# Interface replacements in a minibinder against a bacterial PIN domain protein

Target, a bacterial PIN domain-containing protein: MSANGLLIDTHVLLWELMDSPRLSPDHRRALDSDVPKFVSAATIWEIAIKSAIGKLRMPNRLLEVLAESDIEGLLIRAEHAMQCALLPRHHGDPFDRMLIAQARLEGLTILTIDRAFRDYDVAVV

Starting minibinder, 66 residues: MSEEEEARAVLAFMLETLEEYLRRGEIDEETYRKFVAIAREGVKGEGISLEDLRAIFEKFASQDFR

Predicted complex (target, then binder):
């Protein structure tokens, strides 16, 4: 597990915030630890889009709940966006590529259930 | 990297996500244009913050999108 902290993907984030039993034991142990925890602005953007088109049910007061949590926001910076554009397109999801770029540049471990992240050189739980 | 270049890079990523959704047929042209306008309003130099996205998110919640 990376010493710099955790970067939480969309599903893991929503399950944590809803206290869902779908959250895996490994992810729960990571989230219960004292390491810094981050959610990307890219993930919030993804949630907003998917909610607006009916693909995701938005939790009530998502940003307020995040502000009250120990999960910190991670900005999208130009460096992240440029590295994202250079990543191999093993699949076409730009949100996943952004998380990979941020995790590599910031030294973070991604919490996700999506095995596609393992096709990249990045720490995954 | 200058603040202007940083804002352009972040916006390019956001537009790429919307273009991908348009290409997949997940959103129509009208919805795409609305989201593009919202993205352009939300991007600031040095990147995009959760507070910037809060403003974007509140716009989505007040509109009927497809």
């Amino acid at each position: 597990m990376s010493a710099n902290g955790l970067l939480i993907d969309t599903h893991v984030l929503l399950w944590e915030l809803m206290d869902s039993p779908r959250l895996s034991p490994d992810h729960r142990r990571a989230l219960d630890s004292d390491v810094p925890k981050f959610v990307s602005a890219a993930t919030i953007w993804e949630i907003a889009i998917k909610s607006a088109i009916g693909k995701l049910r938005m939790p009530n007061r998502l940003l307020e709940v995040l502000a009250e949590s120990d999960i910190e926001g991670l900005l999208i910076r130009a460096e992240h966006a440029m590295q994202c554009a250079l990543l191999p397109r093993h699949h076409g999801d730009p949100f996943d590529r952004m998380l990979i770029a941020q995790a590599r540049l910031e030294g973070l471990t991604i919490l996700t259930i999506d095995r596609a992240f393992r096709d990249y050189d990045v720490a995954v739980v | 990297m200058s603040e202007e270049e940083e804002a352009r890079a972040v916006l390019a990523f956001m537009l790429e996500t919307l273009e991908e959704y348009l290409r997949r047929g997940e959103i129509d042209e009208e919805t795409y244009r609305k989201f593009v306008a919202i993205a352009r309003e939300g991007v600031k130099g040095e990147g995009i913050s959760l507070e910037d996205l809060r403003a974007i998110f509140e716009k989505f919640a007040s509109q009927d999108f497809r």

The site centres on a target helix bearing W45, A48, I49 and A52. Binder helix 1 runs from there across target P94 and F95 to I76 and A78, while binder helix 3 reaches target I44, M58 and L63. A binder loop pairs with the backbone of target I76. Nothing here is measured in a laboratory: structures are predicted, and each effect is judged by a computed interface score.

## Helices 1 and 3 around target P94 and W45

Candidate 1, F13H+Y21D, is predicted to be very harmful relative to the starting design. Binder F13 originally sits among target A42, I76, C84, P94 and M98, and binder Y21 covers target I49, K50, I53 and F95. The variant cannot be placed reliably, plausibly because both largely hydrophobic patches receive more polar partners.

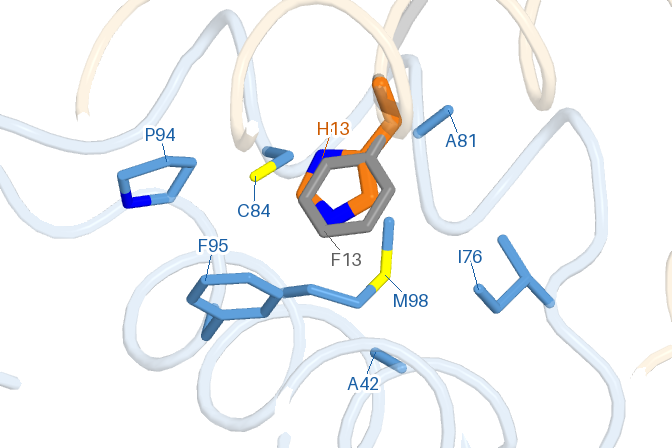
F13H, with the old side chain gray, the new one orange and target residues, including A42, I76, P94 and M98, blue. The close-ups each come from a single predicted structure, whose polar contacts are dashed; only those that persist from model to model count as bonds in the text.

With E20D+F60M, predicted affinity increases, and candidate 2 becomes the running best. Binder D20 rests on target P94, which the longer glutamate only grazed. In helix 3, M60 keeps the phenylalanine's contacts with target W45 and A48 and adds I49 and A52. Flexible methionine may follow this surface better, although either replacement could account for the gain.

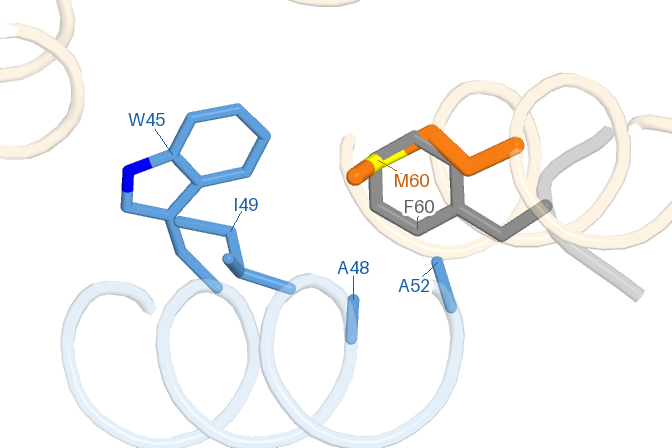
F60M beside target W45, A48, I49 and A52.

Candidate 3, F13R+S49V, is far inferior to the running best by the score and has no dependable binding pose. Binder S49 only brushes target A41 and L75, whereas F13 fills a hydrophobic pocket. Burying arginine's charge there is the likelier problem, though the two effects are not separated.

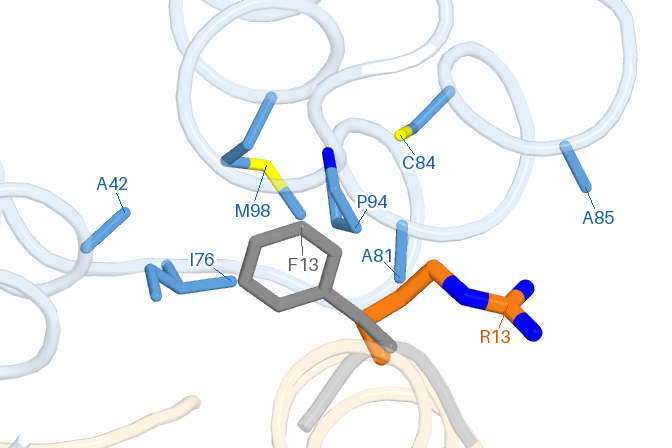
F13R among target A42, I76, C84, P94 and M98.

The predicted effect of V10I+I56K, candidate 4, is negative. The larger I10 extends the binder's contact from target I76 to R77 and A78, but K56 gives up the isoleucine's packing against target W45. Lost nonpolar cover on that tryptophan may outweigh any gain in helix 1.

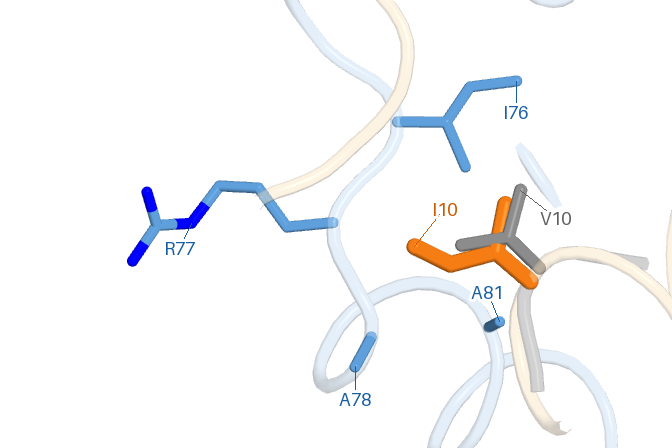
V10I near target I76, R77, A78 and A81.

Candidate 5, F13K+F65Y, is expected to reduce affinity sharply. Binder F65 previously touched target A52, but the new contacts are unknown because the variant's placement is uncertain. As with histidine and arginine, the result is consistent with the pocket around binder position 13 disfavoring polar groups.

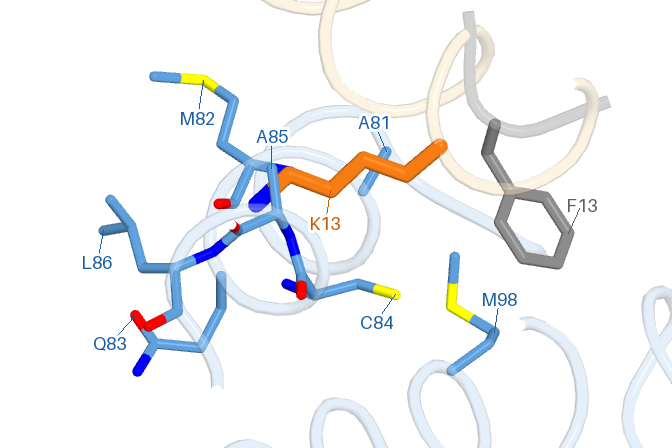
F13K laid onto the earlier design's pose, with target A81, M82, C84 and M98.

For candidate 6, E16V+L18W, predicted affinity decreases steeply, and no convincing complex emerges. Valine cannot reproduce the salt bridges from binder E16 to target R89 and R97. Tryptophan may also be too bulky for the place where binder L18 meets target W45 and I49.

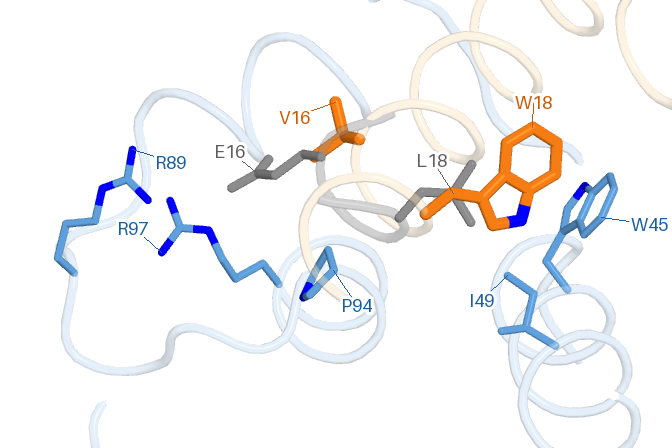
L18W and E16V with target W45, I49, R89, P94 and R97.

Candidate 7, L53V+F57Y, is expected to enhance affinity greatly and becomes the running best. Binder Y57 retains the ring's contacts with target A48 and M58, adds S51 and A52, and hydrogen-bonds to S51. The smaller binder V53 stays against target I44 and W45 but leaves A41. A hydroxyl meeting a serine at the edge of a nonpolar patch is an attractive explanation, though V53 may also help the helix settle.

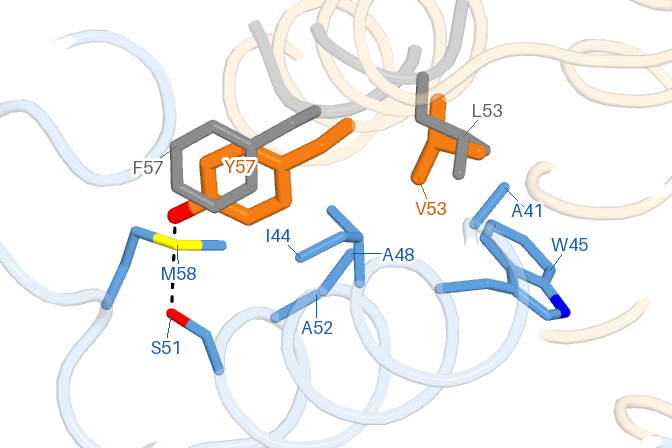
F57Y and L53V facing target I44, W45, A48, S51 and M58.

## Helix 1 and the loop along target I76

E16L+S49D, candidate 8, has a strongly negative predicted effect. Binder L16 still touches target P94 but cannot pair with target R89 and R97, while binder D49 lies against target L75 as the serine did. The missing salt bridges are the more evident cause, in keeping with the earlier valine variant.

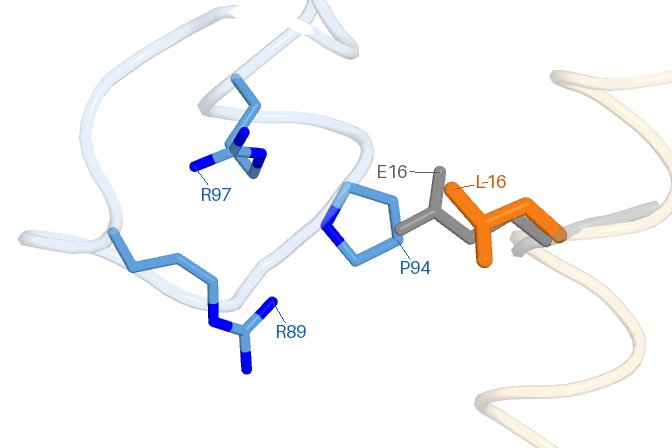
E16L next to target R89, P94 and R97.

Candidate 9, M1W+I48V, is predicted to be harmless but offers no advantage, so the running best is unchanged. Binder W1 touches target A78 as well as M82. Binder V48 loses side-chain packing on target I76 but preserves the backbone hydrogen bond, which suggests that this pairing tolerates a smaller branched residue.

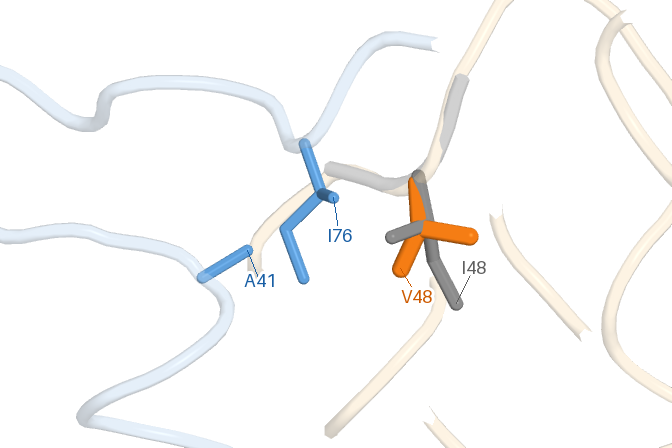
I48V with target A41 and I76.

In candidate 10, E16Y+T17L is predicted to be highly harmful, leaving the binder without a trustworthy pose. Binder T17 ordinarily hydrogen-bonds to target W45 and lies against P94 and F95. Leucine lacks the hydroxyl for that bond, and tyrosine lacks the charge of binder E16, so either loss could contribute.

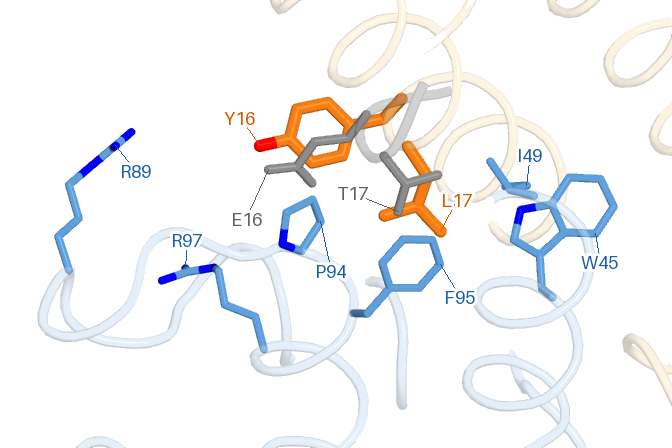
T17L and E16Y amid target W45, R89, P94, F95 and R97.

Candidate 11, E46D+I48V, is superior by the score, and both replacements are carried forward. Binder E46 only skimmed target R77 and A78, whereas the shorter D46 hydrogen-bonds to the A78 backbone. Binder V48 again keeps its backbone bond to target I76. Since I48V brought no gain alongside M1W, the aspartate is the more probable contributor, although it is never tested alone.

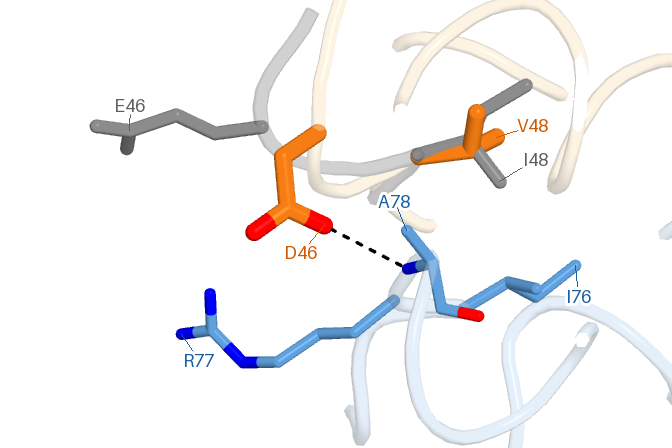
I48V and E46D along target I76, R77 and A78.

## The rim and the adjoining hydrophobic contacts

With I27V+L50P, candidate 12, predicted affinity decreases. Binder V27 still meets target I53, and P50 keeps the leucine's partners, target A41, I44, L63 and G73, so local contacts do not explain the decline. Proline may subtly shift helix 3, as the hydrogen bond from binder Y57 to target S51 disappears.

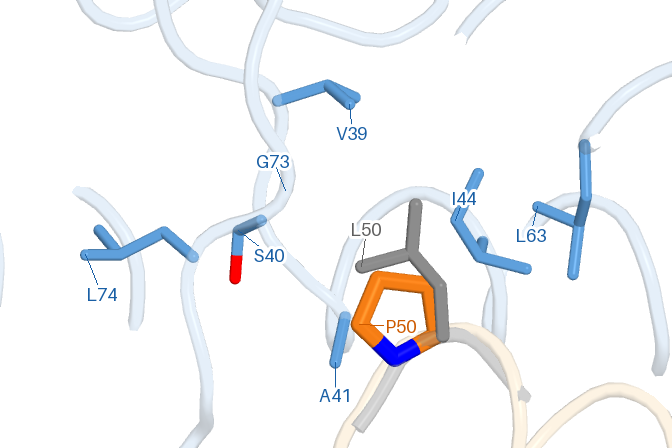
L50P among target A41, I44, L63 and G73.

Candidate 13, A9M+E26A, leaves predicted affinity about the same and is not adopted. Binder M9 adds target M82 to the alanine's contact with A78, while binder A26 forfeits a salt bridge to target K55. Either both interactions matter little or their effects cancel.

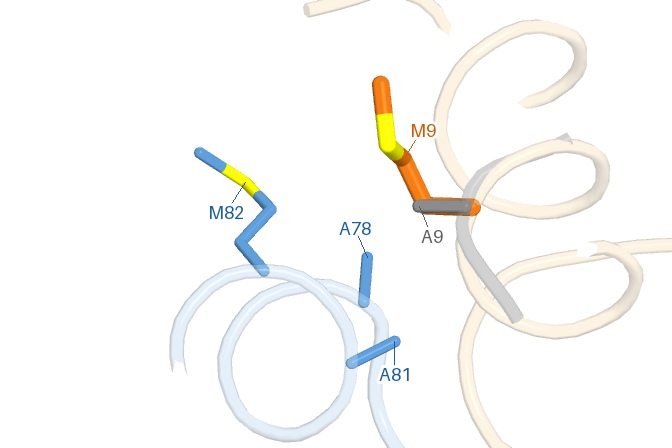
A9M beside target A78, A81 and M82.

V10E+V48F makes candidate 14 markedly inferior by the score. Binder E10 keeps target I76 but loses R77 and A78, and binder F48 lies against target A41 and W45 without the backbone bond to I76. Binder E16 also loses its salt bridges, suggesting that the added charge, the added bulk or both disturb the wider interface.

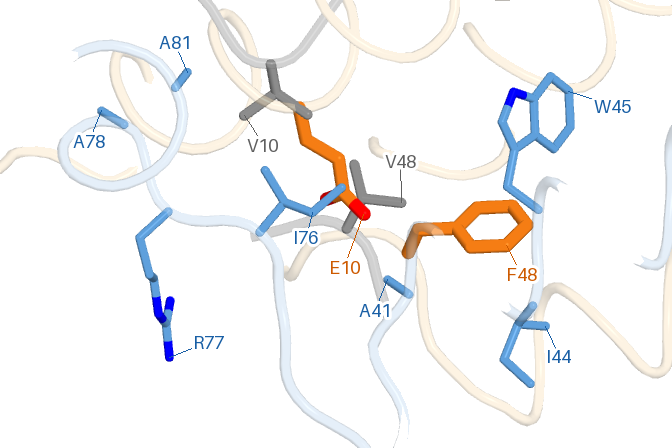
V48F and V10E with target A41, W45, I76, R77 and A78.

Candidate 15, M14Q+L50F, is expected to reduce affinity substantially. Binder Q14 remains on target W45 but offers a polar amide in place of a thioether. Binder F50 keeps target I44 and G73 while trading A41 and L63 for V39 and L66. A poorly fitting ring or a less hydrophobic partner for the tryptophan could be responsible.

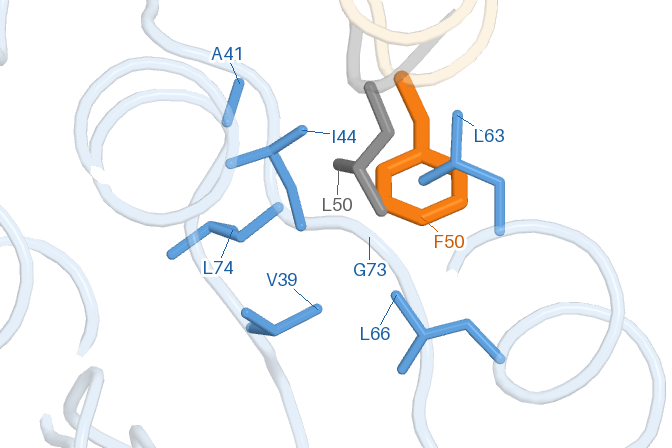
L50F near target V39, I44, L63, L66 and G73.

For L18N+I27D, candidate 16, the predicted effect is large and negative, and no reliable pose is found. In the running best, binder L18 covers target W45 and I49, and binder I27 touches target I53. Asparagine and aspartate are costly to remove from water and probably suit these nonpolar surfaces poorly.

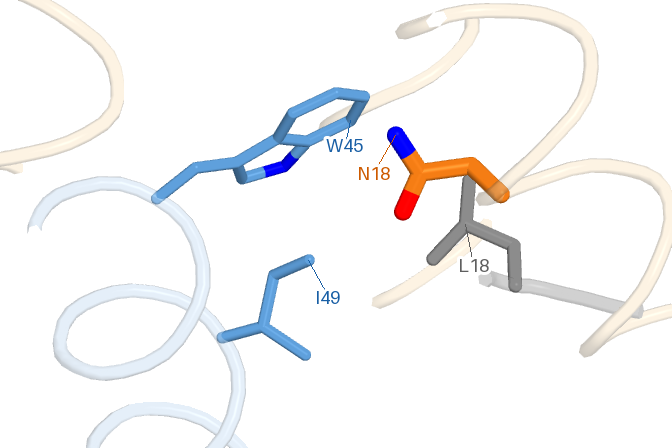
L18N beside target W45 and I49.

## The interface as a whole

The best design overall is candidate 11, which carries E20D+E46D+I48V+L53V+F57Y+F60M and is far superior to the start by the score.

Its sequence: MSEEEEARAVLAFMLETLEDYLRRGEIDEETYRKFVAIAREGVKGDGVSLEDVRAIYEKMASQDFR

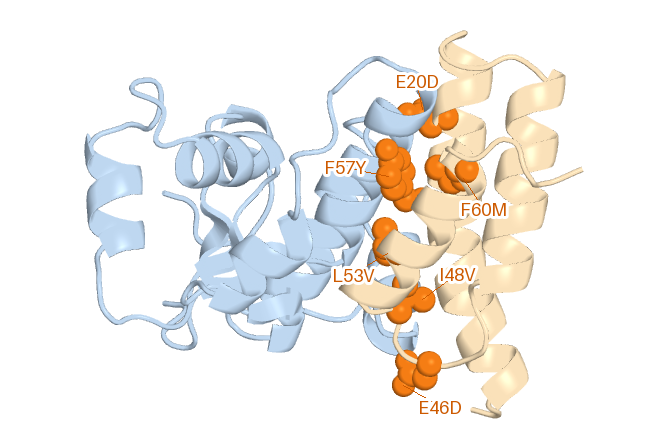
The final complex, with the target pale blue, the binder pale orange and side chains that differ from the start as orange spheres.

Because replacements come in pairs, preferences at single positions are inferences. In binder helix 1, the predictions favor phenylalanine at 13 for the pocket lined by target A42, I76 and M98, and glutamate at 16 for target R89 and R97. They also support keeping the T17 hydroxyl and the Y21 ring, with nonpolar side chains at binder positions 14, 18 and 56 around target W45.

In helix 3, they favor leucine at 50, a compact valine at 53 together with a tyrosine at 57 that reaches target S51, and methionine at 60, accompanied by aspartate at 20 in helix 1. The binder loop fares best with aspartate at 46 and a small branched residue at 48 that preserves backbone pairing with target I76. Binder positions 1, 9 and 26 appear more permissive. The predictions disfavor polar or charged groups at the hydrophobic contacts, loss of the acid at 16, aromatic bulk at 18, 48 or 50, and proline at 50.